# Designing a minibinder for a Chitinophaga PKD domain-containing protein

The target is a PKD domain-containing protein from Chitinophaga.

Target sequence: MKRSLFLILAVFMSIGMYANTGSAKVSPPSFDVRLSTIVASTTLYQASVFLTNPGPADRDLIGHIDWDFGDGSAPVLNGEPVIKHFYQPGTYTIALTFTYVTGETFIVTKQVVIVPIEF

Starting binder: QEEKLDIILKILNIFYDIFAAVKDEAIKASKKGNHHKVKILQAIGNILFAIMDIFEERYNKLWKEYKQ

Structure prediction before any mutation:
């Protein structure tokens, strides 16, 4: 099993795939979607999405973050780095648009799979 | 100030990893029809959610202060 090799390649490919124009030495900010399931309703699920690895330089560079939750809801412009959003079960693509203080933009996407849990 | 952001992010990452494990076990239990175990895991998940909510709110406040 070459699991360790695939993990190393996935990290390299992720870093390379986030490069926007090829002019930047700084990688785009990374983020991860973490699910906070089980709010009062058993049919609504919450995702908390936050930046997992912005270094000090990345934090200074980010001017604002726009969120598209991929479920037809209104986007959140100039949103906070941690946002709670309720989903119905399904598969969605979250898109974050980072606008740097320089005016440069980076779009980062993440697929979220919301699995219903039966009592 | 910046150190506080890093500390809270580390705490959040620990709780998110624990929550992910609880969620995965709840999904497994649900597929097996073990509804008693699902109820227990959901209760644990709700406690974790409440704790993470406190730290998430503080992270957003510190982020806002850092960006000013």

Every structure and outcome here is a computed prediction, and none comes from a laboratory measurement.

## Around the target's R59 and F50

What does W63L, in the binder's second helix, do to the design?

Result: it ranks worse, and the starting design remains the incumbent. The tryptophan rests against the target's L51, R59, I62 and P81, whereas leucine reaches only P81. Binder K67 also loses its hydrogen bond to the backbone of target R59. Being hydrophobic is apparently not enough here without the breadth of the ring.

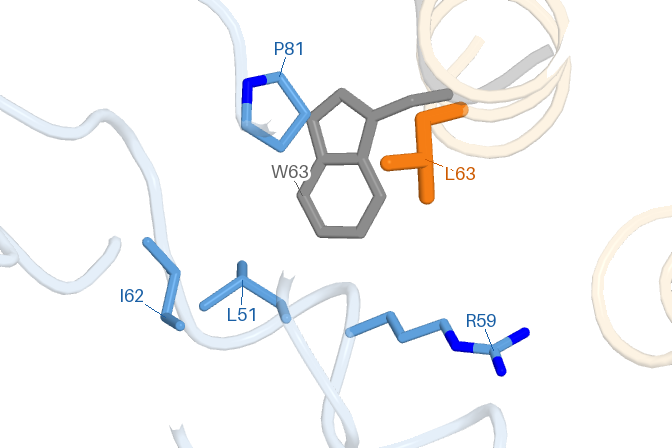
W63L beside target L51, R59, I62 and P81, with the old side chain in gray, the new one in orange and target residues in blue. Here and below, any dashes link polar atoms that lie close in one sampled model; the text counts only contacts that most of the models share.

How does L9Y fare in the first helix?

Result: it ranks about level with the incumbent and is not kept. Leucine lies against target F50, while tyrosine meets T52 and N53 instead. Farther off, target F119 gains contact with binder A26, I27 and S30 but loses binder H35. These exchanges may simply cancel.

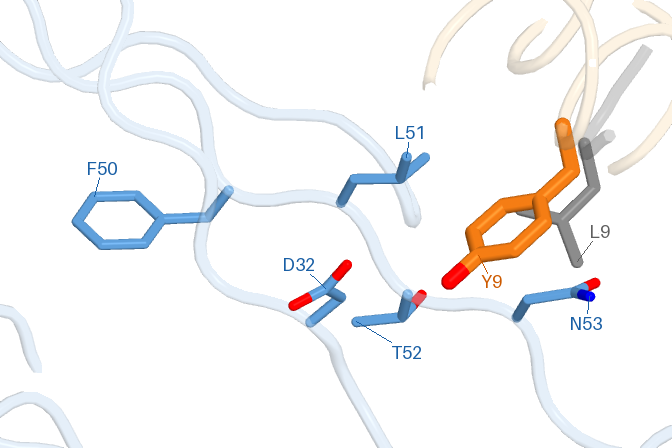
L9Y with target F50, L51, T52 and N53.

And L5I, one turn earlier?

Result: the ranking hardly moves, so the incumbent stays. Both side chains lean on target R59. An arginine has a hydrocarbon stem beneath its charged tip, which either isomer could plausibly cover.

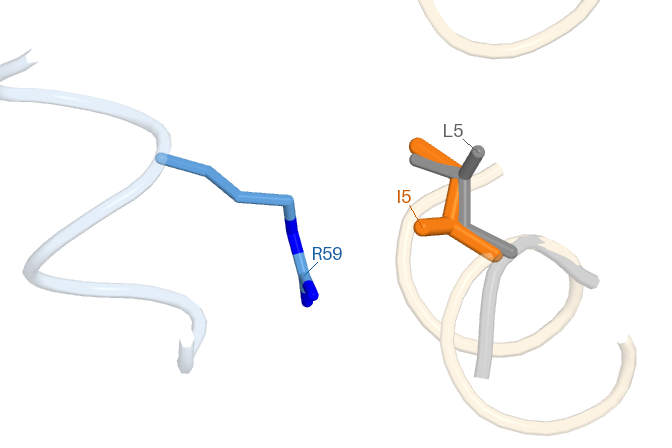
L5I next to target R59.

## Binder position 60

What follows from N60P, in the second helix?

Result: the design scores far below the incumbent. The asparagine fits against target E80, P81 and V82, hydrogen bonding to E80 and to the backbone of V82. Proline keeps only a contact with E80. Distant interactions go too, including the salt bridge from binder D6 to target R59. Proline cannot donate a backbone hydrogen bond, so it may disturb the helix as well as the local fit.

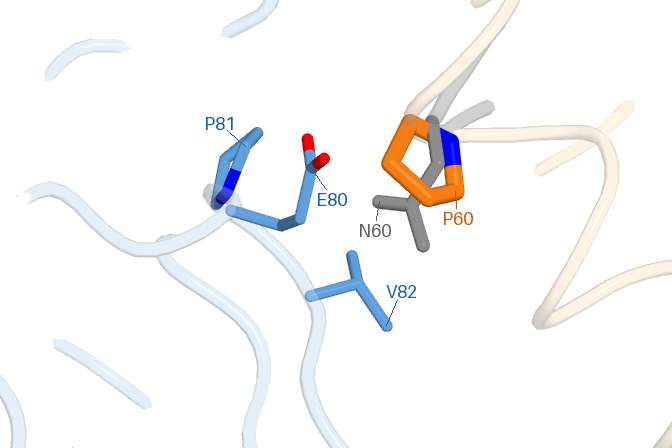
N60P facing target E80, P81 and V82.

What about N60H?

Result: it ranks worse. Histidine preserves the bond to the target's V82 backbone but gives up the bond to E80 and the contact with P81. Nearby, binder W63 trades target I62 for P54. The ring seems an imperfect substitute for the compact amide.

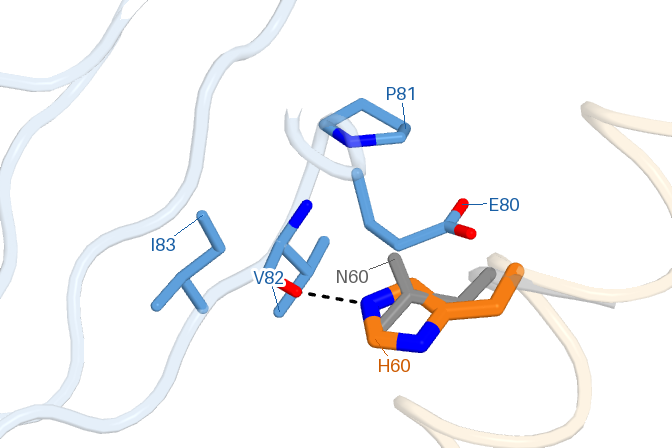
N60H with target E80, P81, V82 and I83.

Where does N60A land?

Result: it lands below the incumbent, and N60 stays. Alanine only grazes target E80 and P81 and makes neither hydrogen bond. Since alanine suits helices well, the loss probably lies in the missing contacts. All three replacements suggest that asparagine's size and polar groups both matter.

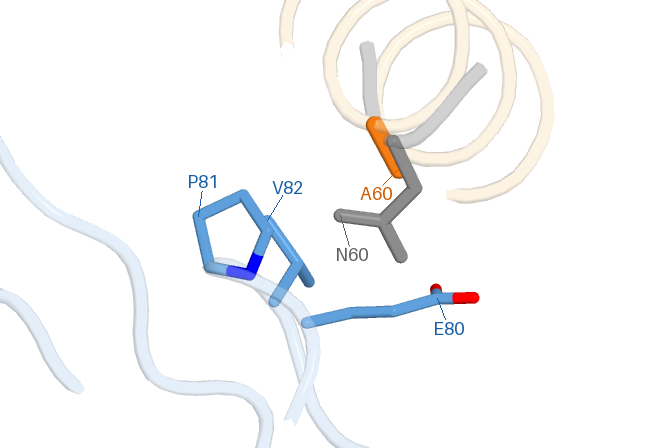
N60A near target E80, P81 and V82.

## The target's arginines

How does the design respond to D17P, midway along the first helix?

Result: it ranks about the same, and the change is left behind. The salt bridge to target R34 disappears, proline finds no lasting partner, and binder H35 loses a hydrogen bond to the backbone of target F119. The bridge appears dispensable, although the contacts do not explain why a proline is tolerated within this helix.

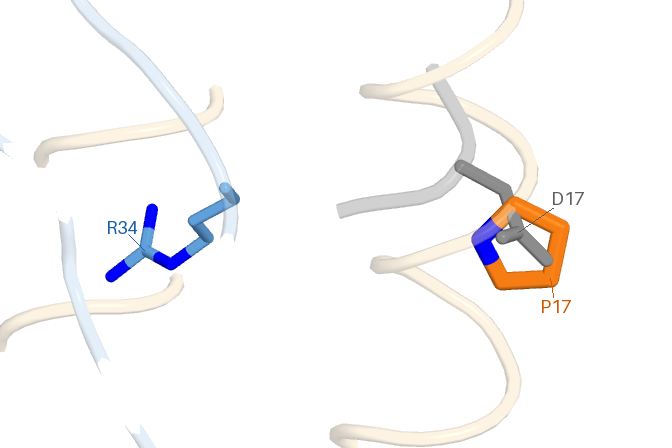
D17P opposite target R34.

What is the effect of E2L, at the start of that helix?

Result: there is no clear difference, so the incumbent holds. Glutamate touches target P56 and pairs with R59, while leucine merely brushes R59. Helix ends are often mobile and exposed to water, which could make this salt bridge worth little.

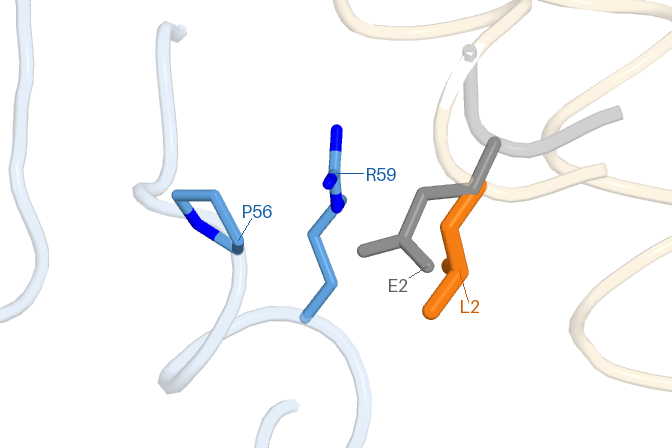
E2L with target P56 and R59.

Back in the second helix, how does W63R compare?

Result: it ranks far worse. Arginine forms a salt bridge with target D60 and a hydrogen bond to the R59 backbone, but it loses L51 and I62 and brings a positive charge close to that of R59. Binder Y66 lets go of target R59 and D60, and binder K67 loses its bond to the R59 backbone. As with leucine, the ring's coverage is gone, and repulsion probably adds to the cost.

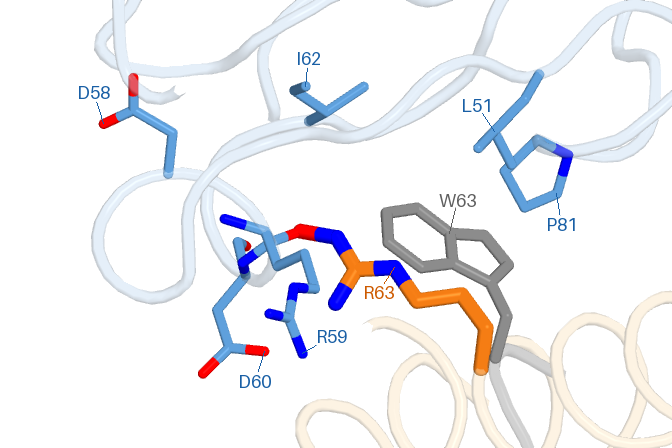
W63R among target L51, R59, D60, I62 and P81.

## Along the second helix and at the start of the first

What happens with Q42R, early in the second helix?

Result: it scores below the incumbent. Glutamine sits against target I38 and F119, and arginine retains only F119. Binder H35 also loses its hold on F119. A long, charged side chain seems poorly matched to these nonpolar neighbours.

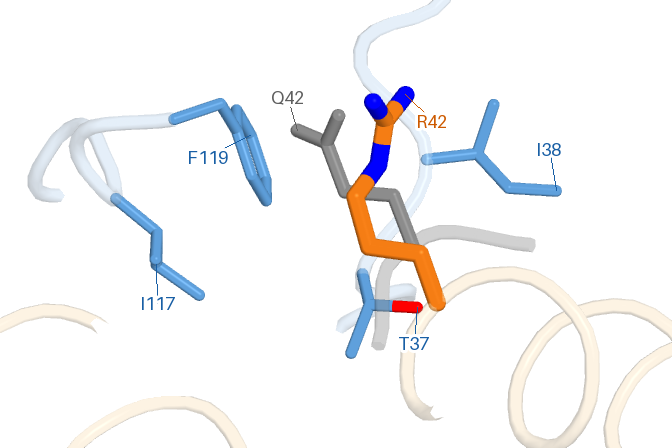
Q42R with target T37, I38, I117 and F119.

How does Y59V do, later in the same helix?

Result: this step ranks worse and is discarded. The binder's tyrosine spans target P81 and V82, while valine touches V82 alone. Aromatic rings stack well on proline, and valine is both shorter and less comfortable in a helix. Either factor could contribute.

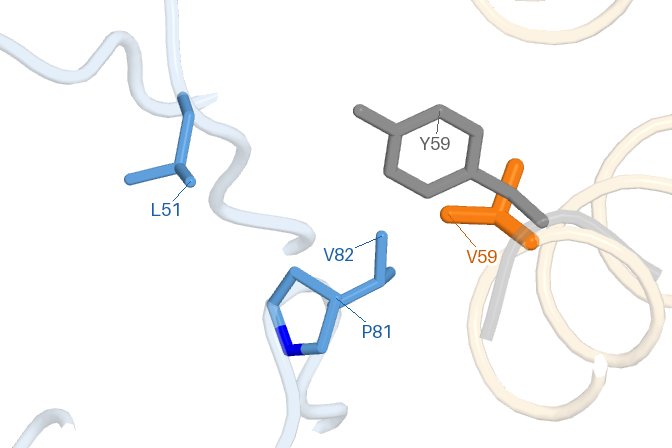
Y59V beside target L51, P81 and V82.

What does E2Y bring to the start of the first helix?

Result: it scores roughly even with the incumbent and is not adopted. Tyrosine keeps the contact with target P56 and replaces the R59 salt bridge with a hydrogen bond to target D60. With glutamate, leucine and tyrosine all faring alike, this position appears to have little preference.

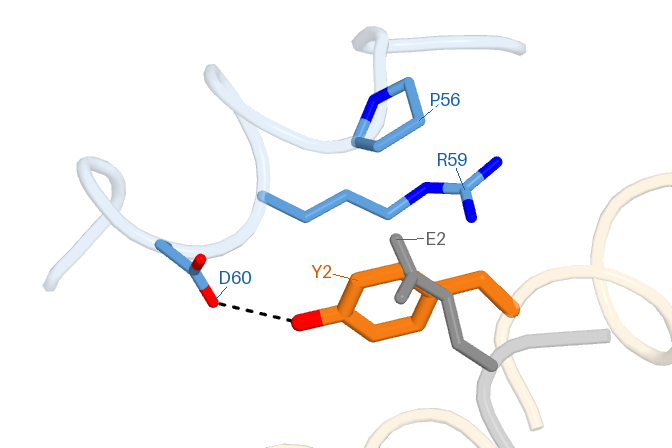
E2Y near target P56, R59 and D60.

Returning to the second helix, what comes of Q42L?

Result: it ranks better and becomes the incumbent. Leucine keeps the contact with target F119 and meets V39 in place of I38. In the first helix, binder L9 and Y16 gain target L51 and binder K23 bonds to target T37, while a few contacts lapse, including binder Y16 with target F50. Set beside the arginine result, this suggests that the patch prefers a nonpolar partner, which can be buried without stripping water from a polar group.

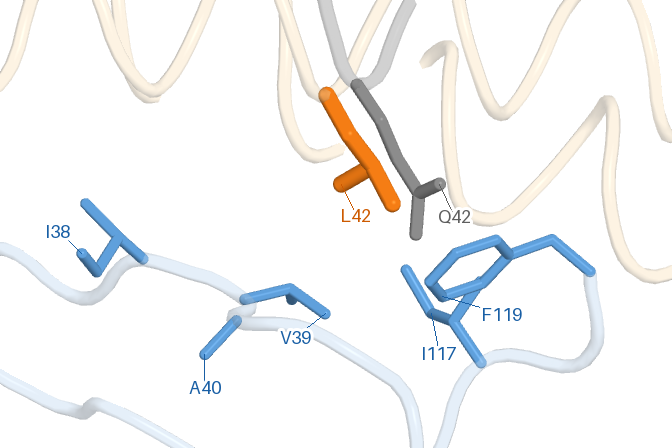
Q42L among target I38, V39, I117 and F119.

## The first helix and the target's T37 strand

With L42 in place, how does D6K fare in the first helix?

Result: it scores below the incumbent. Aspartate forms a salt bridge with target R59, whereas lysine rests against P56. The binder shifts on the target, with its L9 and Y16 losing target L51 and its Y16 regaining F50. Exchanging an attractive charge for one that R59 would repel is a likely cause, though the shift makes the cost hard to localize.

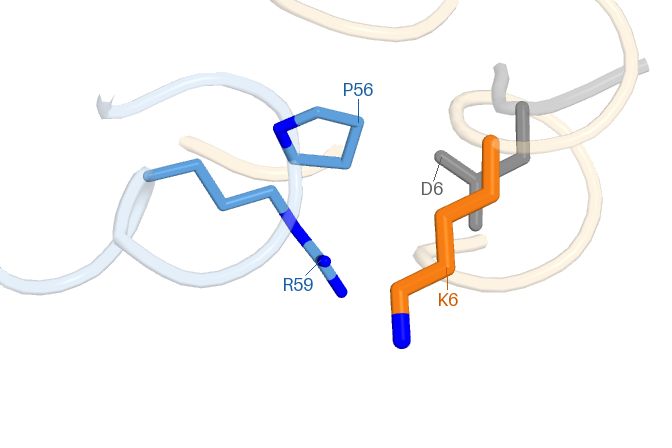
D6K with target P56 and R59.

What does F19H do, farther along this helix?

Result: the design scores above the incumbent and takes its place, now carrying L42 and H19. Phenylalanine lies against target T37 and I38. Histidine lies against S36 and T37 and adds a hydrogen bond to the T37 backbone. Binder L9 and L12 pick up target F50, and binder N13 gains a backbone hydrogen bond with target R34, while contacts with target L51 fall away. Histidine probably suits this strand because it offers a flat ring together with nitrogens that can satisfy exposed backbone groups.

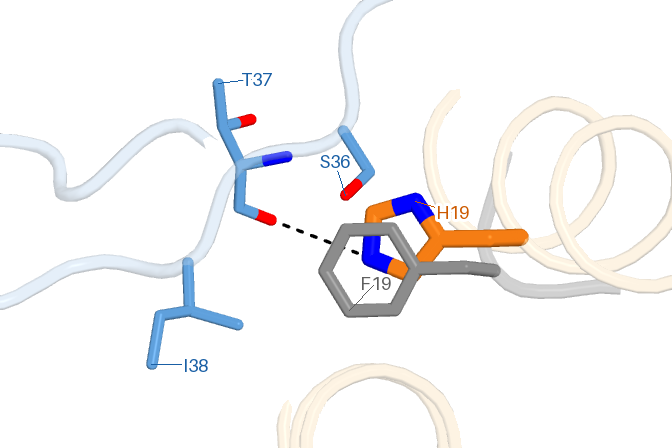
F19H against target S36, T37 and I38.

What is the outcome of G45F, in the second helix?

Result: it ranks far worse, and the glycine stays. Glycine scarcely reaches target I38, while phenylalanine presses on both T37 and I38. However, binder H19 loses its packing against target T37, binder Y16 loses target L35, and binder N13 loses a hydrogen bond to target R34. The added bulk seems to crowd the first helix away from the strand, so a new contact comes at the expense of existing ones.

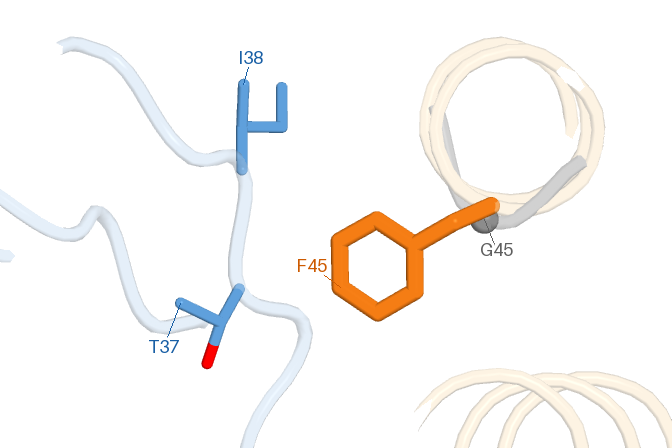
G45F beside target T37 and I38.

Does I7A, in the first helix, make a difference?

Result: the ranking is essentially unchanged, and the incumbent is retained. Neither isoleucine nor alanine makes a sustained contact with the target, which fits a position outside the interface.

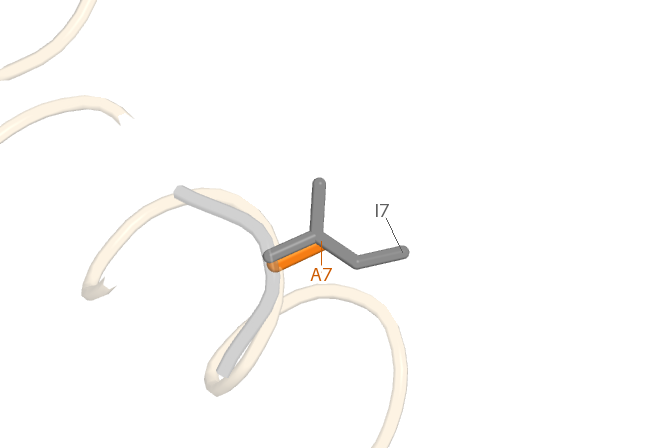
I7A, with no target residue near enough to be drawn.

## The whole interface

The best design carries Q42L and F19H. It ranks far better than the start, and its interface is predicted with confidence.

Final binder: QEEKLDIILKILNIFYDIHAAVKDEAIKASKKGNHHKVKILLAIGNILFAIMDIFEERYNKLWKEYKQ

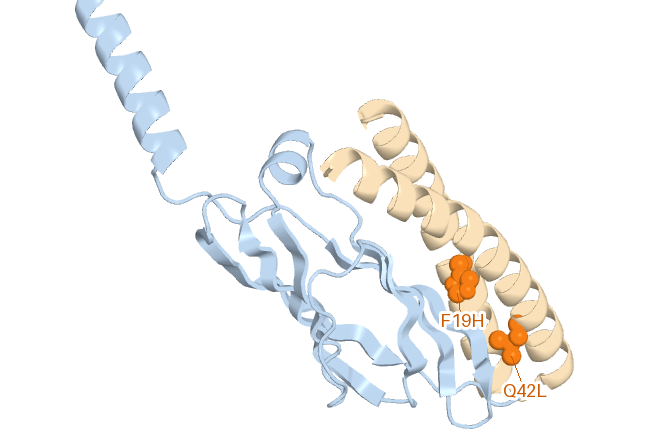
The final complex, with the target in pale blue, the binder in pale orange and the side chains that differ from the start as orange spheres.

What, then, does this target want from a binder?

At one end, the predictions favor a nonpolar side chain at binder position 42, where leucine meets target V39, I117 and F119. Along the target's S36 and T37, they favor a ring that can hydrogen bond at binder position 19, with room left at position 45. Binder Y16 and F49 also make broad contacts in the final model, but no step tests them.

At the other end, the predictions favor aromatic rings at binder positions 59 and 63, around target P81 and I62, and asparagine at binder position 60, against target E80 to V82. Aspartate is preferred to lysine at binder position 6, opposite target R59. Binder positions 2, 5, 7, 9 and 17 tolerate the replacements tried, so not every modelled contact is essential.

The things to avoid, by these predictions, are positive charge at binder positions 6, 42 and 63, smaller side chains in place of the rings at 59 and 63, bulk at 45, and replacement of N60, above all by proline.